Designing a minibinder for a penicillinase repressor

The target, a penicillinase repressor from the Bacteroidota/Chlorobiota group: MKFNQSEEQIMKYLWKLDTAYMKDLVEEFPNPKPAYTTVATMVTRMIKKGYIGFTQRGSVREYYPKIRKADYFSGQLKTMMKDFFNNSAAQFGSFFAKKTELSVDQLEELKRMIEEEIAEKRKET

The starting binder, 86 residues long: NEKEQKRKDYGIALKFADLMLRRPEMYDGEEVDEEEKRLARRLFRAKRRMERKMERGEEISEEEFSEVKRLVLKLLIKYLRRLRRR

In silico complex, binder last:
């Protein structure tokens, strides 16, 4: 799961607001603000992608994030570990630790934290 | 091909740099101390410089590459430690 730049911005506003009406979302943008319809179109697409949910409040929708902030970053890290390092903390460490002057303790802690972050629940075996 | 592998390696480091700079907490300022902000500004500048050189076909020095990697690691360690305290 990877957000484009506009999707990421909208998600950041939703994570800040927790729940929001469309007007609240538009207000979070810096000046000059985007058109209401531009934001609404993007939110509609993001609902179809499963990033955003809503509760119907009479004639208006109240939006909320379906992706937790921490899960988004963890998901990105997992994808990059898979794509570039074969889910291997050792390969990650070999790539990044070279000439970086980390202590042995820091490097071992980093590798352990990476392994835990990319680990999935063991169900089979 | 070593030339192609170096380009891939630079791209990997830049993708991790982008990940560290685009974290949601960097936008809100919550749970980000002054040291993290300073490291992020340094990483932003180092990332931009390296990207410009790659666009122009200029060589990336070992020191430039190592600096980006070092800053990514420092930020990642701080982030992961913060997650574990929860």
């Amino acid at each position: 799961m990877k957000f484009n730049q506009s999707e990421e911005q909208i998600m950041k506003y939703l994570w800040k607001l927790d729940t929001a009406y469309m007007k609240d979302l538009v207000e979070e943008f810096p000046n000059p603000k985007p058109a209401y319809t531009t934001v609404a179109t993007m939110v509609t697409r993001m609902i179809k992608k499963g990033y955003i949910g809503f509760t119907q409040r009479g004639s208006v929708r109240e939006y909320y994030p379906k992706i937790r902030k921490a899960d988004y970053f963890s998901g990105q890290l997992k994808t990059m570990m898979k794509d570039f390092f074969n889910n291997s903390a050792a390969q990650f460490g070999s790539f990044f630790a070279k000439k970086t002057e980390l202590s042995v303790d820091q490097l071992e802690e980093l590798k352990r934290m990476i392994e835990e972050e990319i680990a999935e629940k063991r169900k089979e075996t | 091909n070593e030339k192609e592998q170096k380009r891939k390696d630079y791209g990997i480091a830049l993708k991790f740099a982008d990940l560290m700079l685009r974290r949601p907490e960097m936008y809100d300022g919550e749970e980000v101390d002054e040291e993290e902000k300073r490291l992020a500004r340094r990483l932003f500048r180092a990332k931009r410089r390296m990207e410009r050189k790659m666009e122009r076909g200029e060589e990336i020095s070992e020191e430039e590459f190592s600096e980006v990697k070092r800053l990514v690691l420092k930020l990642l360690i701080k982030y992961l430690r913060r997650l574990r305290r929860r």

The site is largely helical and hydrophobic, featuring the target's Phe73, Met80, Phe84, Phe85, Phe92, Phe95, Phe96, Leu110 and Met113, with charged residues around them. The binder meets it mainly through helices 1 and 4. Every structure and binding outcome here is computed from models, not measured. Edits are always to the binder, and each mutant is compared with the current lead, initially the starting design.

1. How does binding respond to Arg22 to Lys, Arg70 to Val, Val72 to Glu and Ile77 to Val? Prediction: it is greatly impaired. The model cannot place this mutant reliably. The original residues meet the target's Glu8, Thr100, Phe96 and Leu110, respectively. Putting charged Glu72 against an aromatic ring may be costly, but no edit is isolated.

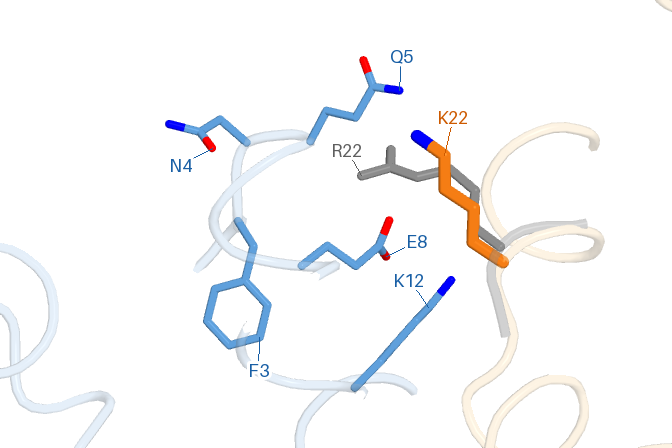
Arg22 to Lys, overlaid on the earlier pose near target Glu8 and Lys12, with the old side chain gray, the new one orange and target residues blue. Only one of the repeated predictions is pictured each time, with dashes for its possible hydrogen bonds; the description keeps to bonds found in a majority of the models.

2. Do Ile12 to Tyr, Lys15 to Ser and Arg84 to Val give the target a stronger partner? Prediction: no, a weaker one. Tyr12 keeps the target's Phe84 and Phe95 but loses Phe85, while Ser15 still meets Phe84. Val84 gives up arginine's contacts with target Met113 and Glu116. Any of the edits could contribute.

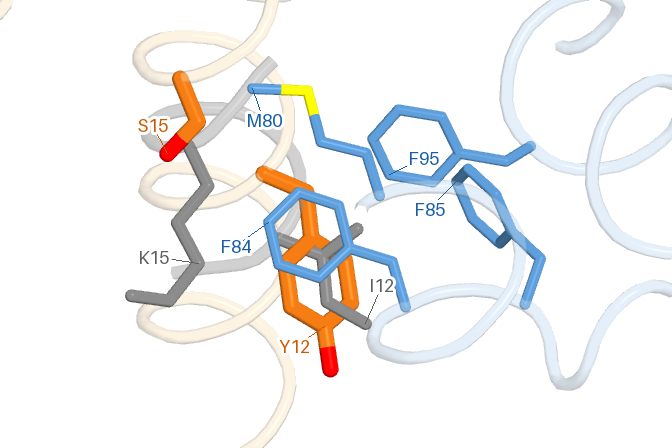
Ile12 to Tyr and Lys15 to Ser beside target Phe84, Phe85 and Phe95.

3. Does binding go down after Arg70 to Lys? Prediction: no, it stays level. Both long, positive side chains rest against the target's Thr100, so they seem interchangeable here.

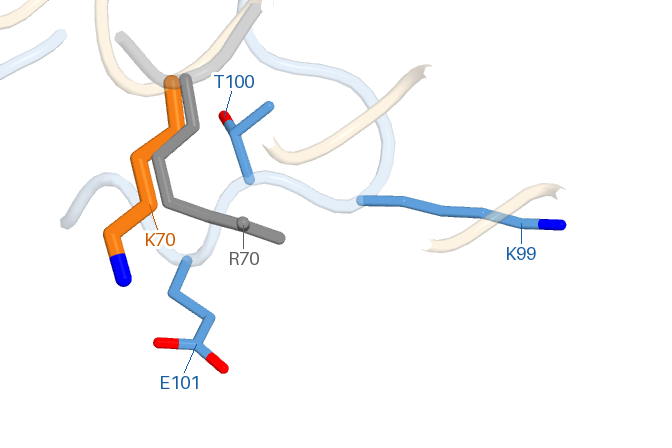
Arg70 to Lys with target Lys99, Thr100 and Glu101.

4. Does Asp28 to Glu make a better, worse or equivalent binder? Prediction: equivalent. Aspartate grazes the target's Lys69 and glutamate grazes its Lys16. Keeping the charge at such a marginal contact probably changes little.

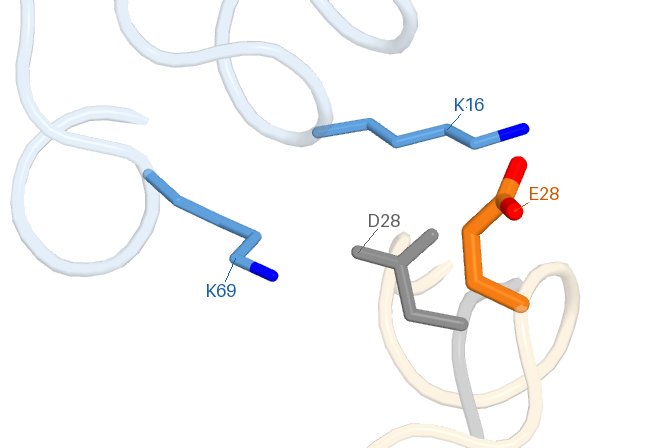
Asp28 to Glu with target Lys16 and Lys69.

5. True or false: Ile12 to Phe, Leu19 to Ile and Arg23 to Asp together cost binding. Prediction: true, a great deal is lost. No dependable complex emerges. In the current lead, Ile12 sits among target phenylalanines, Leu19 meets target Phe73, Gln76 and Met80, and Arg23 also leans on Phe73. Altered shapes or the reversed charge could spoil that fit.

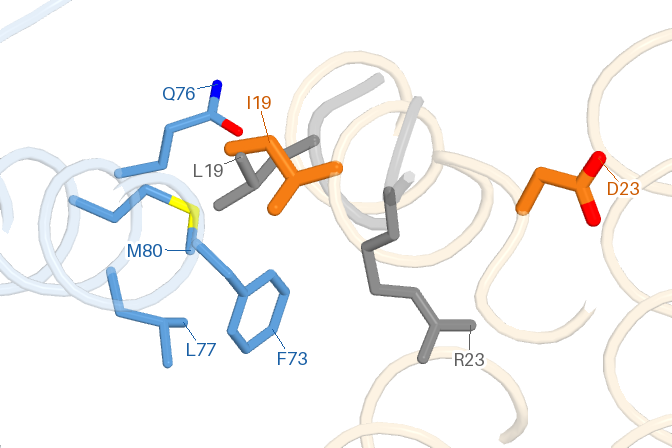
Leu19 to Ile and Arg23 to Asp near target Phe73, Gln76 and Met80.

6. What does Arg23 to Lys do to binding? Prediction: it is essentially unchanged. This loop residue lets go of the target's Phe73, and the binder's Pro24 leaves target Trp15, suggesting that neither contact contributes much.

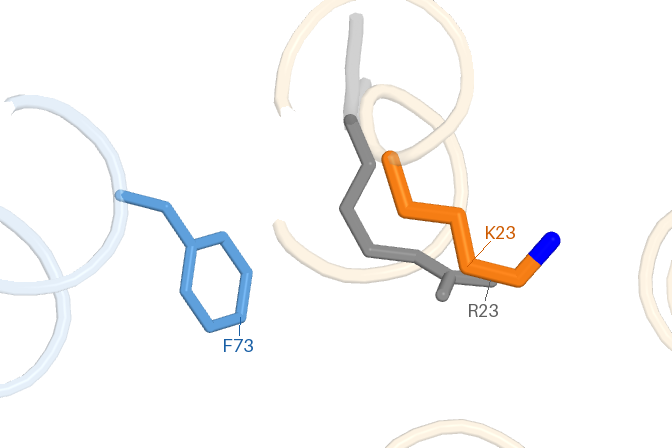
Arg23 to Lys beside target Phe73.

7. Would Arg23 to Phe, Met26 to His and Glu36 to Gln make a stronger partner? Prediction: yes, a stronger one. Where arginine meets only the target's Phe73, Phe23 also reaches its Trp15 and Tyr72, an aromatic cluster well suited to another ring. Positions 26 and 36 make no lasting target contact before or after, so Phe23 is the likeliest contributor, though it is not tested alone. All three edits enter the current lead.

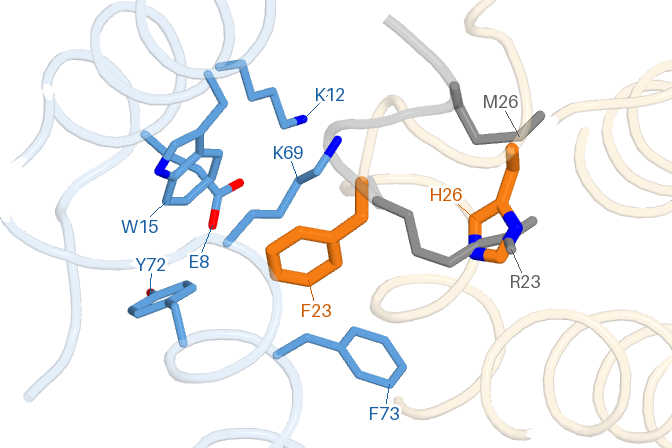
Arg23 to Phe and Met26 to His with target Trp15, Tyr72 and Phe73.

8. Does binding fall with Leu73 to Ile, Tyr79 to Phe, Arg81 to Lys and Arg82 to Trp? Prediction: no, it rises. On helix 4, Phe79 keeps the target's Phe73 and adds Leu77, while Trp82 lies against target Lys69 and Ala70, where arginine had no regular contact. Ile73 loses target Phe92 but keeps Phe96, Leu102 and Leu110, and Lys81 drops a salt bridge to target Glu109. New nonpolar contact may outweigh those losses. The credit is shared, and all four edits are carried forward.

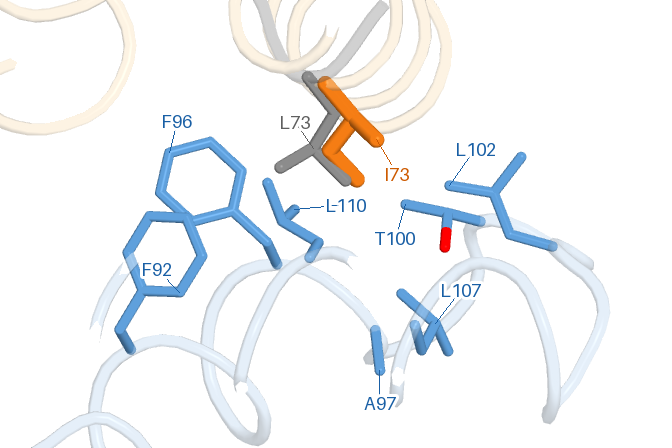
Leu73 to Ile among target Phe92, Phe96, Leu102 and Leu110.

9. Is the binder better, worse or equivalent with Glu25 to Asp? Prediction: equivalent. Asp25 gains a backbone hydrogen bond to the target's Lys69, where glutamate had no stable contact. The binder's Phe79 meanwhile loses target Leu77, so small shifts may cancel.

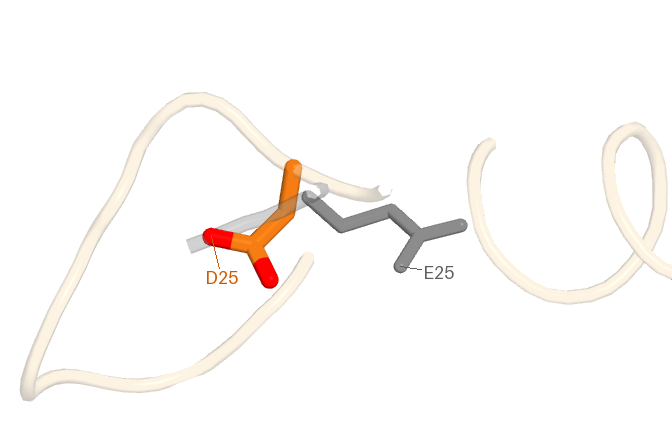
Glu25 to Asp, with no target residue close enough to draw.

10. True or false: Arg84 to Ala costs binding. Prediction: false, binding is retained. Alanine removes the salt bridge to the target's Glu116 and offers no replacement. Near the binder's tail, water may compete for that pairing and limit its value.

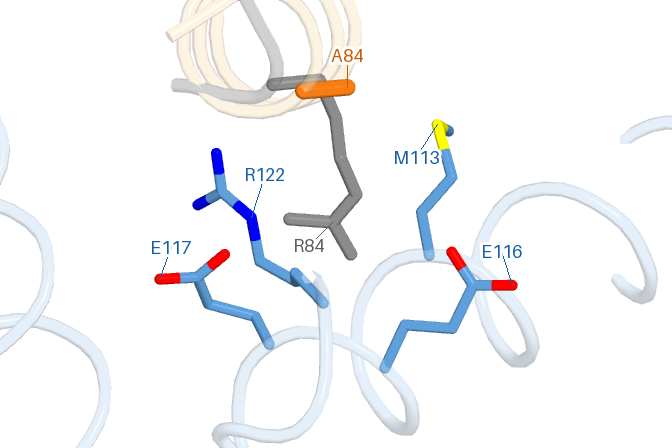
Arg84 to Ala near target Met113, Glu116 and Glu117.

11. How does binding fare with Pro24 to Trp, Lys69 to Ser, Val72 to Leu and Arg84 to Asn? Prediction: about the same. Trp24 leaves the target's Phe73, Ser69 loses lysine's hydrogen bonds to the target backbone, and Asn84 loses the bridge to target Glu116. Ser69 and Leu72 both still meet target Phe96. Gains elsewhere, including binder Phe16 against target Leu77, may compensate.

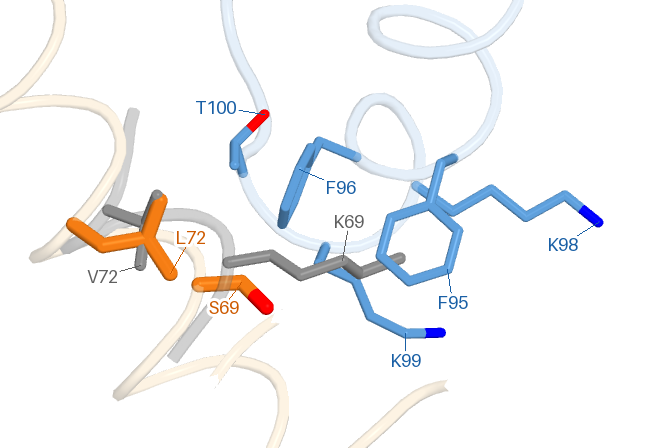
Lys69 to Ser and Val72 to Leu near target Phe95, Phe96 and Lys99.

12. Does Lys69 to Trp give the target a stronger partner? Prediction: no, an equivalent one. Tryptophan keeps the target's Phe96 but gives up contact with Thr100 and hydrogen bonds to the backbone of Phe95 and Lys98. As with serine, those bonds appear dispensable, perhaps offset here by new contacts from the binder's Arg22.

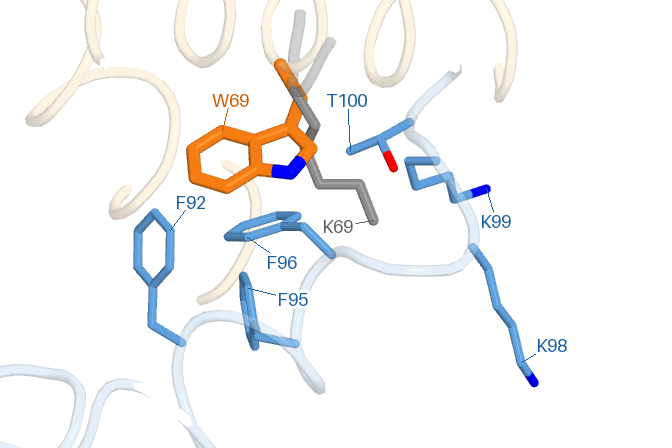
Lys69 to Trp with target Phe95, Phe96, Lys98 and Thr100.

13. Does binding drop after Arg70 to His, Trp82 to Glu, Leu83 to Asp and Arg86 to Asp? Prediction: yes, it drops. His70 leaves the target's Thr100, and Glu82 and Asp86 both lose its Ala70. Asp83 trades leucine's snug contacts for a negative charge close to target Glu117. Lost packing and repulsion are plausible causes, though the edits cannot be separated.

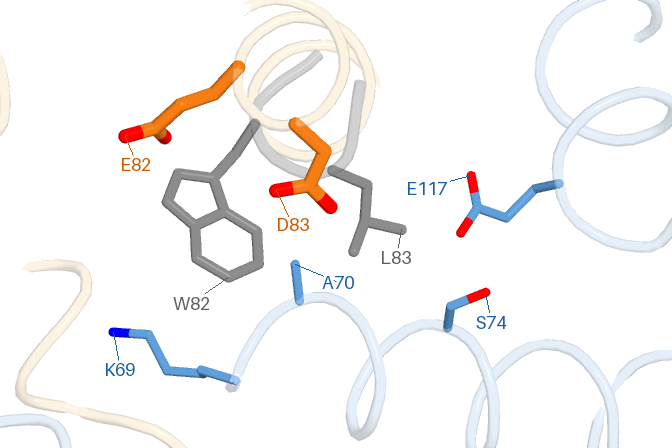
Leu83 to Asp and Trp82 to Glu near target Lys69, Ala70, Ser74 and Glu117.

14. Is Phe16 to Tyr better, worse or equivalent for binding? Prediction: better. This helix 1 ring keeps the target's Met80, Phe85, Phe92 and Phe96 and adds Leu77. Tyrosine also hydrogen-bonds to the backbone of target Met80 and Met81. A hydroxyl in greasy surroundings usually needs polar partners, and finding them probably explains the gain. Tyr16 joins the current lead.

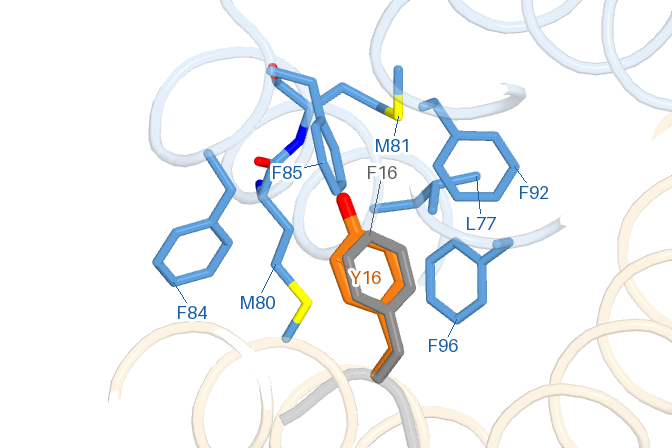
Phe16 to Tyr among target Leu77, Met80, Met81, Phe85, Phe92 and Phe96.

15. True or false: Lys15 to Asn costs binding. Prediction: true, and the loss is large. Asn15 still touches the target's Phe84, but the neighbouring Tyr16 loses its hydrogen bonds to the target backbone. Lysine's long, helix-friendly side chain may help hold this stretch in position, which would also fit the earlier decline in the mutant containing Ser15.

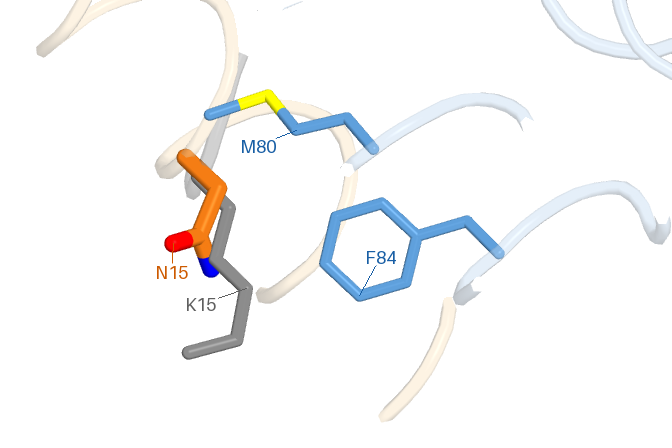
Lys15 to Asn beside target Met80 and Phe84.

16. What happens to binding with Ala13 to Arg, Glu25 to Leu, Arg70 to Ala and Arg84 to Glu? Prediction: it is severely impaired. The model finds no convincing arrangement, so explanations are tentative. Arg13 could crowd the target's Phe95, which alanine touches. Leu25 and Ala70 cannot keep the current lead's salt bridges to target Lys69 and Glu101, and Glu84 could be repelled by target Glu116.

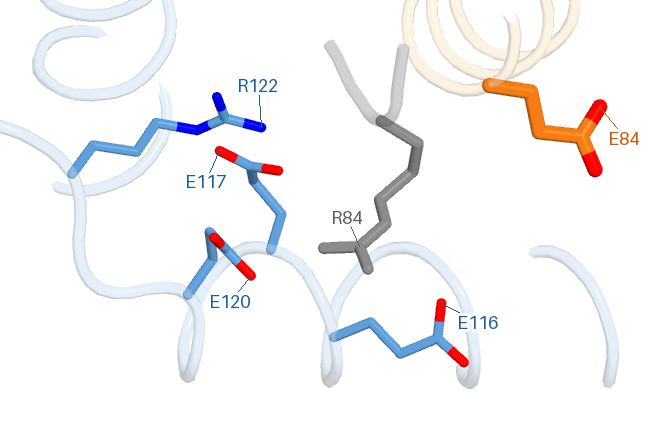
Arg84 to Glu, overlaid on the earlier pose near target Glu116, Glu117 and Glu120.

17. Would Lys81 to Arg make a stronger partner? Prediction: no, a comparable one. Restoring the original arginine loosens contact with the target's Met113 without recovering the bridge to its Glu109. Either positive residue seems acceptable.

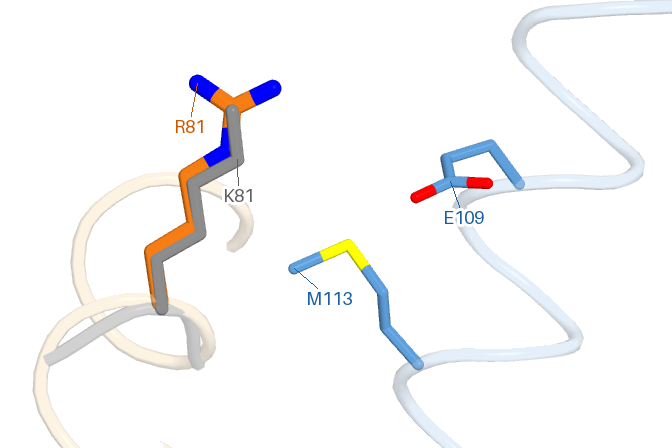
Lys81 to Arg near target Glu109 and Met113.

18. Does binding go down after Arg84 to Asn? Prediction: yes, it goes down. Arginine only brushes the target's Glu116 and Arg122, and asparagine only its Glu117. Nearby, binder Ile77 loses target Met113 and binder Leu83 loses a backbone hydrogen bond to target Arg122. Earlier mutants tolerated Ala84 and even Asn84, so the effect may depend on context, and the local contacts do not explain it well.

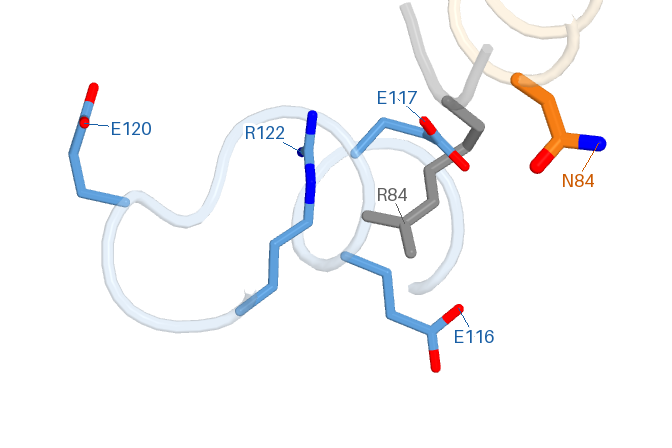
Arg84 to Asn near target Glu116, Glu117 and Arg122.

The best design overall is mutant 14, which also carries the edits of mutants 7 and 8. It has a confidently modelled interface and is predicted to bind far better than the start.

Its sequence: NEKEQKRKDYGIALKYADLMLRFPEHYDGEEVDEEQKRLARRLFRAKRRMERKMERGEEISEEEFSEVKRLVIKLLIKFLKWLRRR

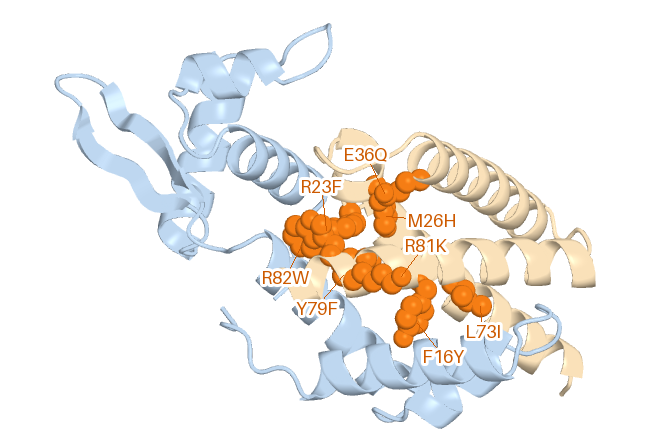
The final complex, with the target pale blue, the binder pale orange and side chains that differ from the start as orange spheres.

So what does this target want? The predictions favor broad hydrophobic coverage with well-placed hydrogen bonds. On binder helix 1, that means Ile12, small Ala13 and Leu19 against the target's aromatic surface, long Lys15 beside its Phe84, and Tyr16 reaching its backbone. On helix 4, nonpolar Val72, Ile73, Leu76, Ile77 and Leu80 cover the target's Phe92, Phe96, Leu110 and Met113. Aromatic residues at binder positions 23, 79 and 82 extend the contact around target Phe73 and Ala70, though their support comes from grouped edits.

Binder positions 70 and 81 accept lysine or arginine, position 69 is permissive, and Arg84 is safest kept in the final design. The predictions argue against asparagine at 15 and, less directly, against bulk at 12 or 13, charge at 72, and acidic residues in the binder's tail near the target's Glu116 and Glu117.